The target is a DUF1232 domain-containing protein from a Marinimicrobia bacterium.

Target sequence: MNIQENIVTLTQEDKVKYQNQIHGFDLSKKTELMKSVPEKLNGLIQKDTLNSIQVQLINDLVQLYKLLEDNPNMDEEIQKKILFALDYFSNVDDEIPDTIPVFGLLDDLAVIKWIVKGLKGTLQKKVLS

Starting minibinder sequence: QSDDREAEAEGYFMMFSDLSELIDEDLLSDENFSKVIRALLNALVAYLLNGNEEDPEEIEELMEELIELIEEYQQ

Modelled complex:
Amino acid sequence: MNIQENIVTLTQEDKVKYQNQIHGFDLSKKTELMKSVPEKLNGLIQKDTLNSIQVQLINDLVQLYKLLEDNPNMDEEIQKKILFALDYFSNVDDEIPDTIPVFGLLDDLAVIKWIVKGLKGTLQKKVLS
Amino acid sequence: QSDDREAEAEGYFMMFSDLSELIDEDLLSDENFSKVIRALLNALVAYLLNGNEEDPEEIEELMEELIELIEEYQQ
């Protein structure tokens, strides 16, 4: 069964809303977010059970964090996209119970996958330039 | 020189991204697989926290073991 057909897709209205939030993202939060995200990822990993959505989410967040850490002079709008994704994760994961609500994690994964997909195009242009 | 190491590290993260899409609930229910994936995730997060102090060879070994387990279950 193709799991991709079950992933929540963002509406056009959602994308506009998140683009506005990305554009207005406060870059001064970068240091705090980069300090807190690995701790929250570690907490997620230490739970008694891991599901496939959690594994994908952790992998995507690790990639985004690494990209931001390795490229401190990256275009500010790209930095804001990554920071928005990290902040989005940080606001939701603090209250994940043993019976994690599927819709909550699917929403996180949808937003983060959308950002990762957009950045893969940017990374390809950077390499080919 | 530094490009080769950076490209190699980026390759491991990209490879894990592809692998994560193949992991399903049946595979995660296997105790051995669960231990390997947990070790890999812990190693990746430790790399984020400590950077160059981490041993990339451990990540490589865990990735290889993970791939073998996935291939075994998909056959």
């Amino acid at each position: 069964m193709n799991i991709q057909e079950n992933i929540v897709t963002l509406t056009q209205e959602d994308k506009v809303k998140y683009q506005n939030q990305i554009h207005g993202f406060d870059l001064s939060k970068k240091t705090e977010l980069m300090k807190s995200v690995p701790e929250k990822l570690n907490g997620l990993i230490q739970k008694d059970t891991l599901n496939s959505i959690q594994v994908q989410l952790i992998n995507d967040l690790v990639q985004l964090y690494k990209l931001l850490e390795d490229n401190p002079n990256m275009d500010e709008e790209i930095q804001k996209k990554i920071l928005f994704a990290l902040d989005y994760f940080s606001n939701v994961d603090d209250e994940i119970p043993d019976t994690i609500p599927v819709f909550g994690l699917l929403d996180d994964l949808a937003v983060i996958k959308w950002i990762v997909k957009g950045l893969k195009g940017t990374l390809q242009k950077k390499v080919l330039s | 020189q530094s490009d080769d190491r950076e490209a190699e590290a980026e390759g491991y993260f990209m490879m894990f991204s592809d692998l994560s899409e193949l992991i399903d609930e049946d595979l995660l229910s296997d105790e051995n697989f669960s231990k390997v994936i947990r070790a890999l995730l812990n190693a990746l997060v430790a790399y984020l926290l400590n950077g160059n102090e981490e041993d990339p060879e451990e990540i490589e070994e865990l990735m290889e073991e993970l791939i073998e387990l996935i291939e075994e279950y998909q056959q």

All structures here are computer models, and every effect on binding is predicted from them rather than measured.

Against the target, Glu21→Pro makes for a far better predicted binder, and this variant becomes the current lead. Glu21, in the binder's first helix, only grazes target Lys113, and proline finds no lasting partner. Elsewhere, binder Ile37 settles against target Val55, while binder Ser17 loses its hydrogen bond to target Gln63. Proline restricts the backbone and may adjust how the helices sit, but the contacts do not explain so large a gain.

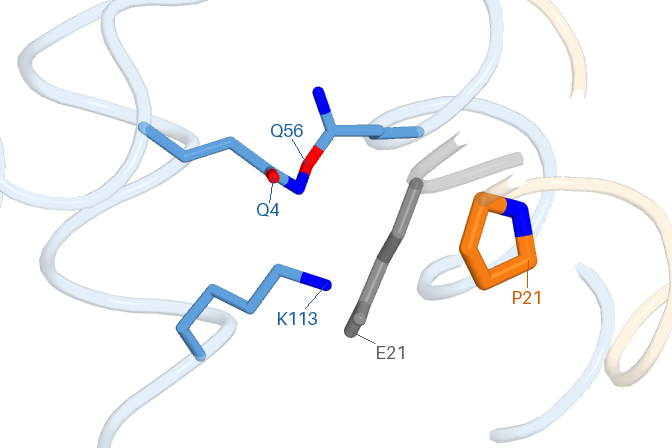
Glu21→Pro, with the old side chain in gray, the new one in orange, and target Gln4, Gln56 and Lys113 in blue. Here and below, any dashes link polar atoms that lie close in one sampled model; only those that persist from model to model count as bonds in the text.

With Glu10→Trp, predicted binding weakens sharply. In the first helix, Glu10 forms a salt bridge with target Lys66, although it also lies near the like charge of target Asp70. Tryptophan replaces both interactions with packing against target Val62 and Lys66. Among other shifts, the backbone of binder Phe13 loses its hydrogen bond to target Gln63. The added nonpolar surface seems a poor trade for the charge pair.

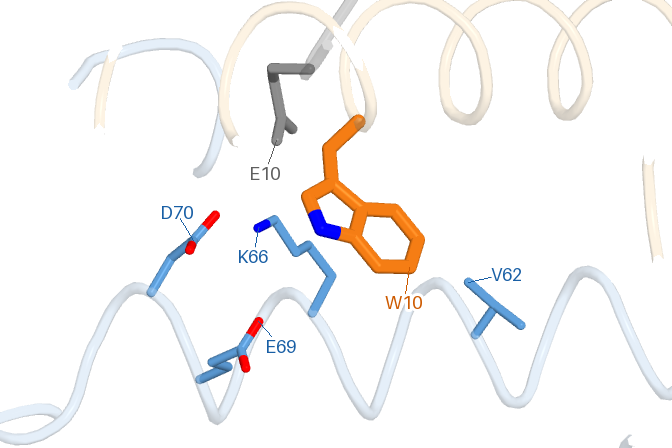
Glu10→Trp, shown with target Val62, Lys66, Glu69 and Asp70.

In the Glu25→Asp variant, the modelled interaction with the target is strengthened, and the swap is carried forward. Glu25, in the second helix, rests against target Asn51 and hydrogen-bonds to both the backbone and side chain of target Ser52. Aspartate gives up the packing but keeps those bonds. A shorter, less flexible side chain may hold the same partners at a smaller cost in freedom of movement.

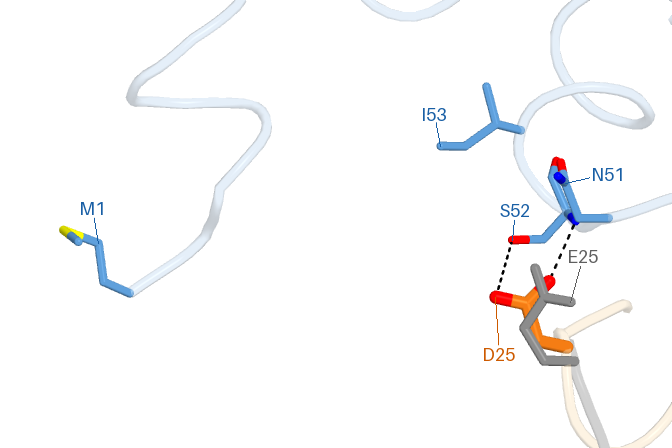
Glu25→Asp beside target Asn51, Ser52 and Ile53.

Leu41→Ala makes for a worse binder in the prediction. From the third helix, binder Leu41 reaches target Ile45 and Ile58, whereas alanine reaches only Ile45. Binder Ile37 also moves from target Val55 to Leu50, and binder Ser17 loses its hydrogen bond to target Asn59. The cost in this lead could come from thinner hydrophobic packing, from the accompanying shifts, or from both.

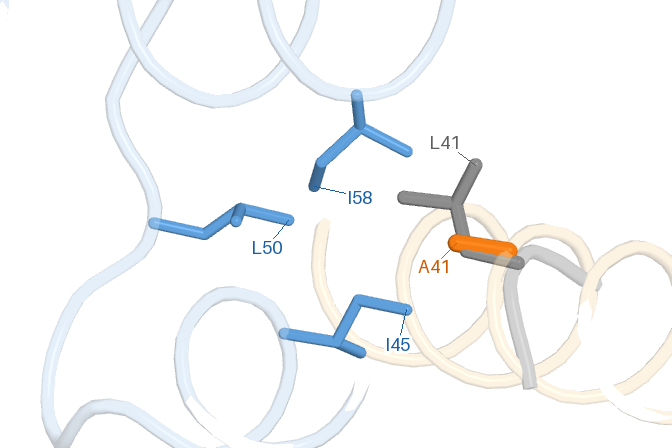
Binder Leu41→Ala, with target Ile45, Leu50 and Ile58.

With Glu10→Asp + Asn42→Ser, computed binding improves, and both swaps join the current lead. Asp10 keeps the salt bridge to target Lys66, without glutamate's packing on that residue, and remains near target Asp70. In the third helix, binder Asn42 only brushes target Asn42 and Ile45, while serine makes a hydrogen bond to target Gln46. The bond from binder Ser17 to target Asn59 is lost. Gaining a polar contact while retaining the charge pair is a plausible benefit, but neither swap can be credited alone.

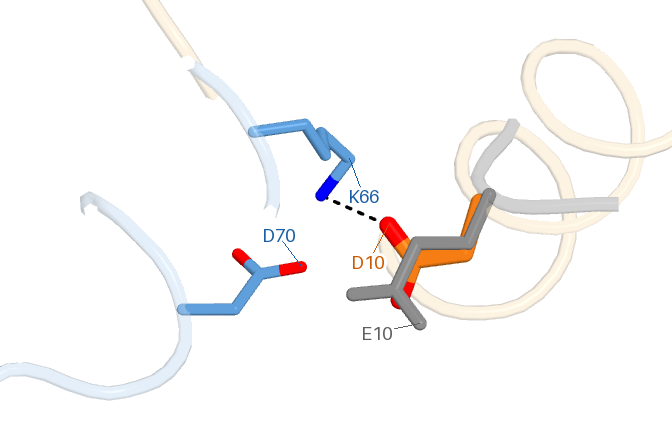
Glu10→Asp next to target Lys66 and Asp70.

In the Met14→Ala variant, the predicted interaction is preserved, and the current lead stays as it is. Neither side chain at this first-helix position keeps in contact with the target. Alanine suits a helix well, so trimming the methionine apparently removes nothing the interface depends on.

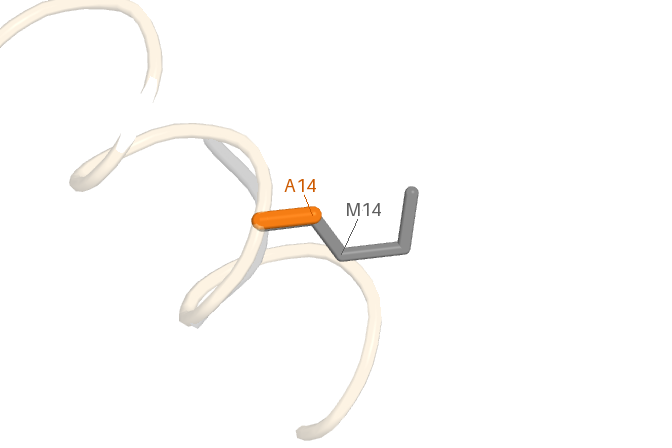
Met14→Ala, with no target residue near enough to draw.

Against the target, Ile23→Thr is expected to make a worse binder. Ile23 sits in the loop between the first two helices and leans on target Val55. Threonine, also branched but smaller and polar, makes only glancing contact with target Ser52 and Val55. The loop probably needs a substantial nonpolar side chain to cover the valine.

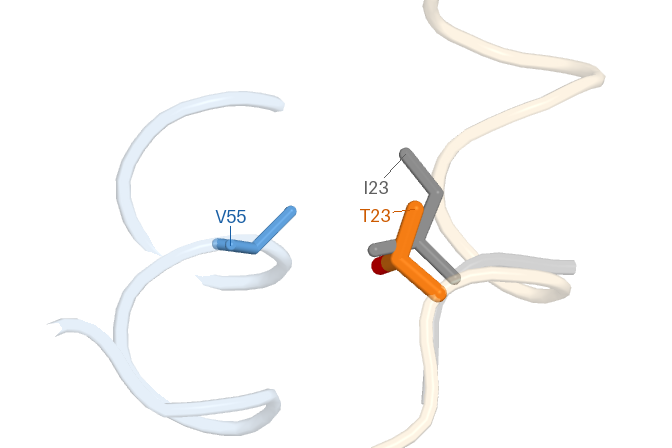
Ile23→Thr alongside target Val55.

With Ser34→Gln + Leu49→Met, modelled binding holds steady, and neither swap is kept. Both lie in the third helix. Ser34 has no stable partner, while the longer glutamine lies against target Thr49 and hydrogen-bonds to the backbone of target Leu50. Methionine covers target Pro38 as leucine does. Meanwhile, binder Arg38 loses its bond to the backbone of target Lys47. The gains and losses may cancel, or each may simply matter little.

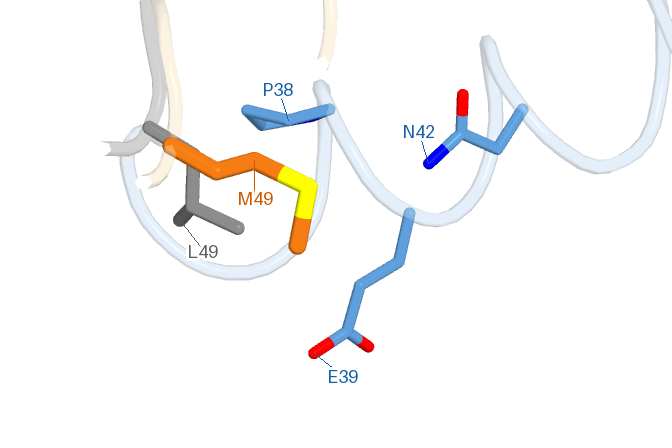
Leu49→Met, shown with target Pro38, Glu39 and Asn42.

In the Asn50→Tyr variant, the computed interaction is essentially unchanged. This third-helix position has no persistent contact with the target as either asparagine or tyrosine, so the ring adds bulk without adding interface. Binder Ser17 regains its hydrogen bond to target Asn59, to no evident benefit, and the current lead keeps Asn50.

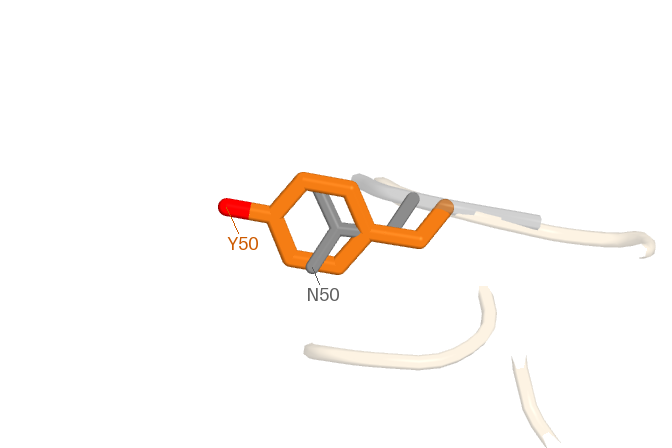
Asn50→Tyr, with no target residue within drawing range.

Leu49→Lys leaves the binder's predicted strength about the same and is not adopted. Lysine's long hydrocarbon stem can stand in for leucine against target Pro38, and its charged tip adds a salt bridge to target Glu39. That pairing may only repay the cost of drawing the charges away from water. Position 49 appears tolerant as long as its side chain reaches the proline.

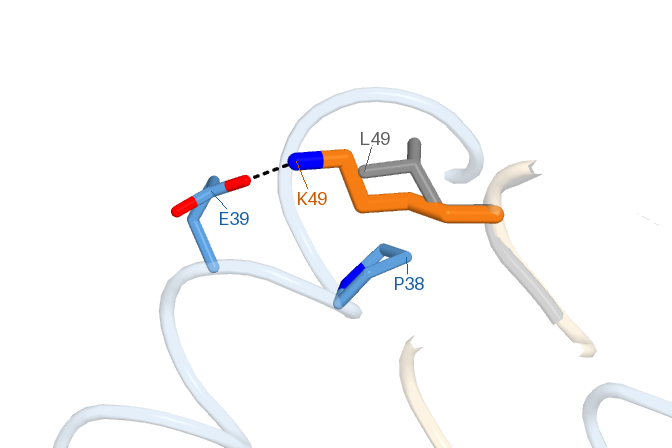
Leu49→Lys beside target Pro38 and Glu39.

With Leu41→Ala, now made in the lead that carries Asp10 and Ser42, predicted binding holds steady. As before, alanine keeps target Ile45 and loses Ile58, and binder Ile37 slides from target Val55 to Leu50. This time there is no bond between binder Ser17 and target Asn59 to lose, though that is an uncertain explanation for the milder result. Leucine stays in the current lead, but its value seems to depend on the surrounding sequence.

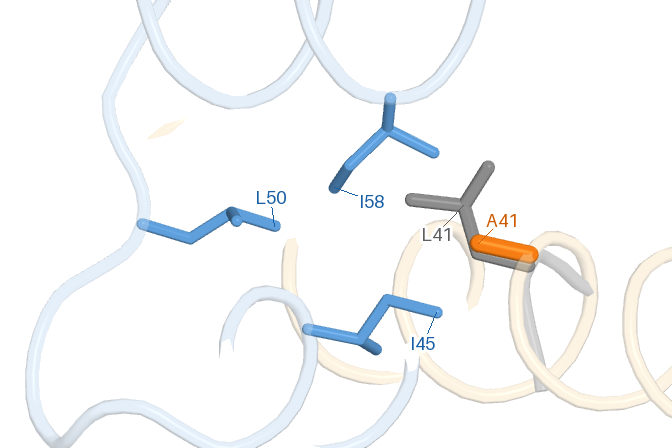
Binder Leu41→Ala among target Ile45, Leu50 and Ile58.

In the Ile37→Leu + Leu48→Ala variant, the modelled interaction is weakened. Both swaps are in the third helix. Leu37 meets target Val55 just as isoleucine does. Leu48 spans target Val62, Tyr65 and Lys66, of which alanine retains only Lys66. Binder Leu49 picks up target Tyr65, and the first helix rearranges its hydrogen bonds to target Asn59 and Gln63. Lost packing at position 48 is the likelier cause, although the paired swaps leave that unproven.

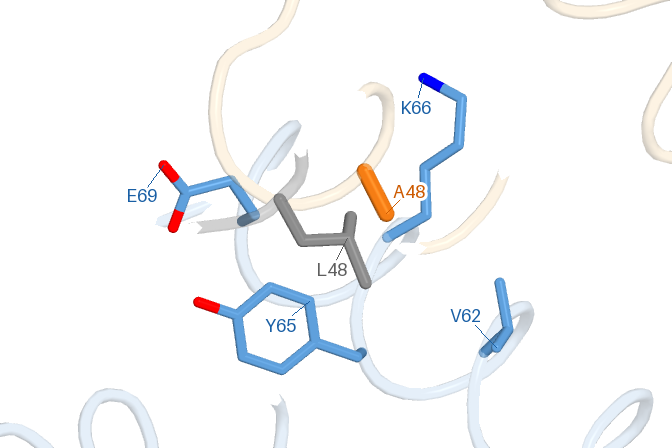
Leu48→Ala, with target Val62, Tyr65, Lys66 and Glu69.

Against the target, Ser34→Gln + Arg38→Lys makes for a binder predicted to match the current lead, which stands. Where Ser34 has no regular contact, glutamine touches target Thr49 and Leu50 and again bonds to the Leu50 backbone. One helical turn along, Arg38 donates hydrogen bonds to the backbone of target Ile45, Lys47 and Asp48. Lysine keeps only the bond to Asp48, while preserving arginine's packing on target Ile45 and Leu50. Contacts with this target loop are redistributed with no apparent net gain.

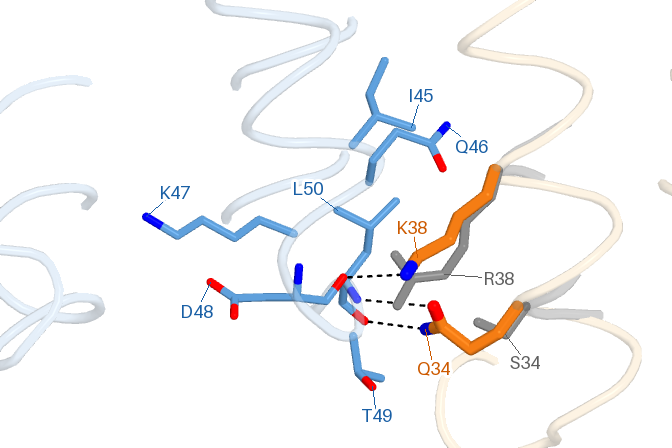
Ser34→Gln + Arg38→Lys along the target stretch from Ile45 to Leu50.

With Phe13→Ala, computed binding weakens greatly. The ring of Phe13 extends from the first helix to lie on target Val62 and Lys66. Alanine keeps the backbone hydrogen bond to target Gln63 but loses all of that packing. Further along the helix, binder Ser17 comes away from target Gln63 and binder Ser20 from target Asn59. New contacts from binder Phe16 to target Val55 and from Ser17 to Asn59 do not make up the difference. The ring likely both buries nonpolar surface and sets the position of the helix.

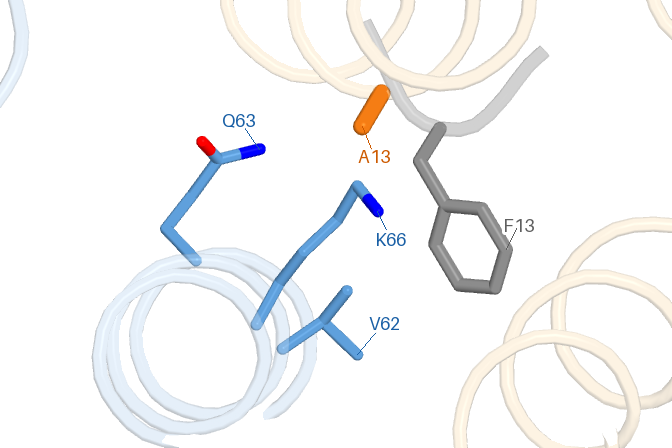
Phe13→Ala facing target Val62, Gln63 and Lys66.

In the Asp10→Tyr variant, the interaction with the target is predicted to weaken. Tyrosine gives up the salt bridge to target Lys66 and rests on target Val127 instead. Nearby contacts shift too, with binder Ser17 leaving target Gln63 and taking over the bond to target Asn59 from binder Ser20. Both aromatic swaps at position 10 fare worse than an acid, which suggests that pairing with Lys66 outweighs any repulsion from target Asp70.

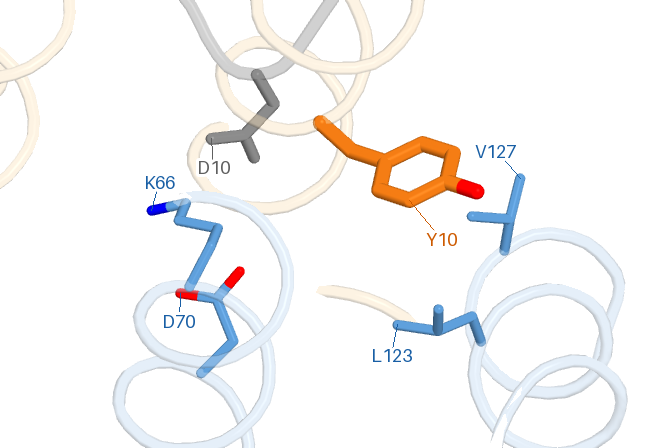
Asp10→Tyr, shown with target Lys66, Asp70, Leu123 and Val127.

Leu41→Pro makes for a far worse predicted binder. Leucine lies against target Ile45 and Ile58, but the proline variant cannot be placed reliably on the target, so its contacts are unknown. Proline lacks the backbone hydrogen needed for helical bonding, and here it falls in the middle of the third helix. Since alanine at this position does less harm or none, a distorted helix is a better explanation than lost side-chain packing alone.

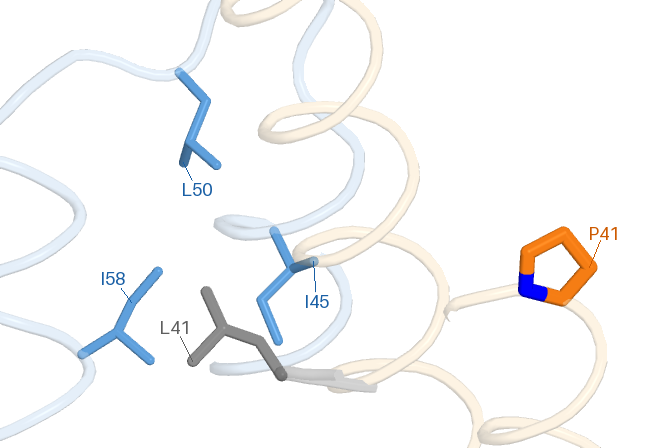
Binder Leu41→Pro laid onto the earlier design's pose, with target Ile45, Leu50 and Ile58.

With Ser20→Ala, binding is expected to hold steady, and the current lead keeps serine. From the first helix, Ser20 both touches target Asn59 and hydrogen-bonds to it, while alanine retains just the packing. The hydroxyl appears dispensable, perhaps because water serves the asparagine about equally well.

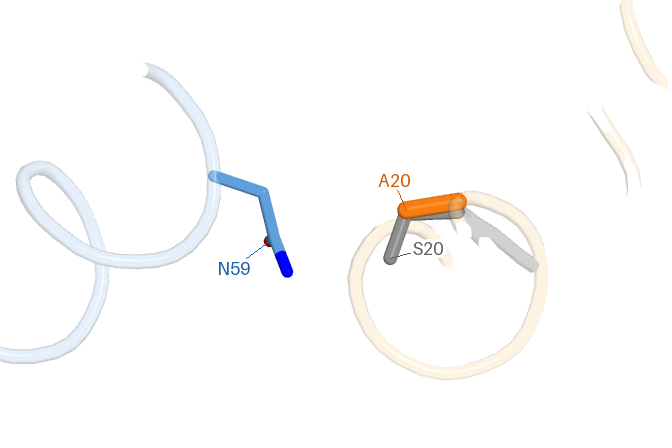
Ser20→Ala next to target Asn59.

In the Arg38→Lys variant, the modelled interaction is preserved, and the swap is not carried forward. Lysine lies across target Ile45 and Leu50 as arginine does and bonds to the backbone of target Lys47 and Asp48, dropping the bond to Ile45. Target Asn59 also switches its hydrogen bond from binder Ser20 to Ser17. Either long, positive side chain seems able to serve this loop. Because lysine is neutral with or without Ser34→Gln, the glutamine's extra contacts probably add little.

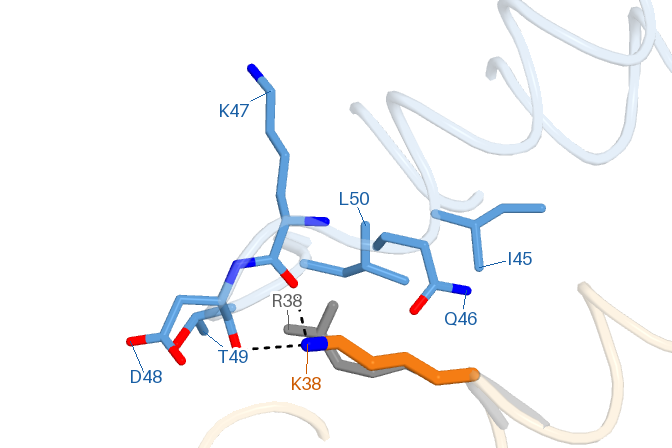
Arg38→Lys beside target Ile45, Gln46, Lys47, Asp48, Thr49 and Leu50.

The best design overall carries Glu10→Asp + Glu21→Pro + Glu25→Asp + Asn42→Ser. It is predicted to bind far better than the starting design, and its interface is modelled with confidence.

Final sequence: QSDDREAEADGYFMMFSDLSPLIDDDLLSDENFSKVIRALLSALVAYLLNGNEEDPEEIEELMEELIELIEEYQQ

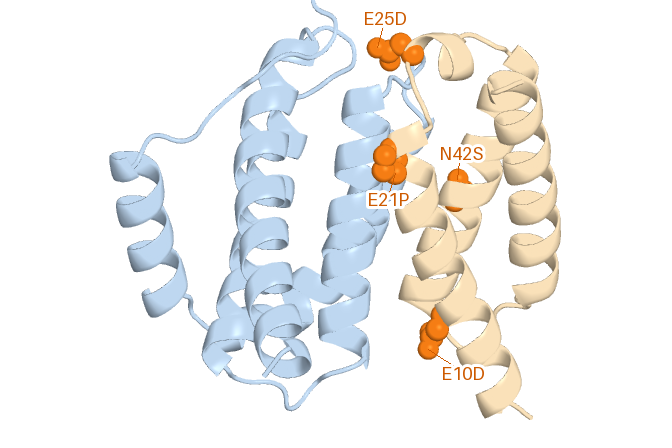
The whole final complex, with the target in pale blue, the binder in pale orange, and side chains that differ from the start as orange spheres.

The predictions favor a binder that covers the nonpolar faces of the target's helices. The clearest case is a large hydrophobic side chain at binder position 13, where phenylalanine lies on target Val62 and Lys66. Binder Ile23 on target Val55 also matters, as probably does binder Leu48 across target Val62, Tyr65 and Lys66. Leucine is the safer choice at binder position 41, against target Ile45 and Ile58, although alanine is tolerated in one background.

Around that core, the predictions favor an acid at binder position 10 for target Lys66, aspartate at 25 for target Ser52, and arginine or lysine at 38 for the backbone around target Asp48. Serine at 42 reaches target Gln46, with its benefit seen only alongside Asp10. Proline is strongly favored over glutamate at 21, apparently for indirect reasons. Binder positions 14, 20, 34, 49 and 50 accept the swaps tried without improving, even where new contacts form. The changes to avoid, on these predictions, are aromatic residues at 10, a small side chain at 13 and probably at 48, a smaller polar residue at 23, and proline in the third helix at 41.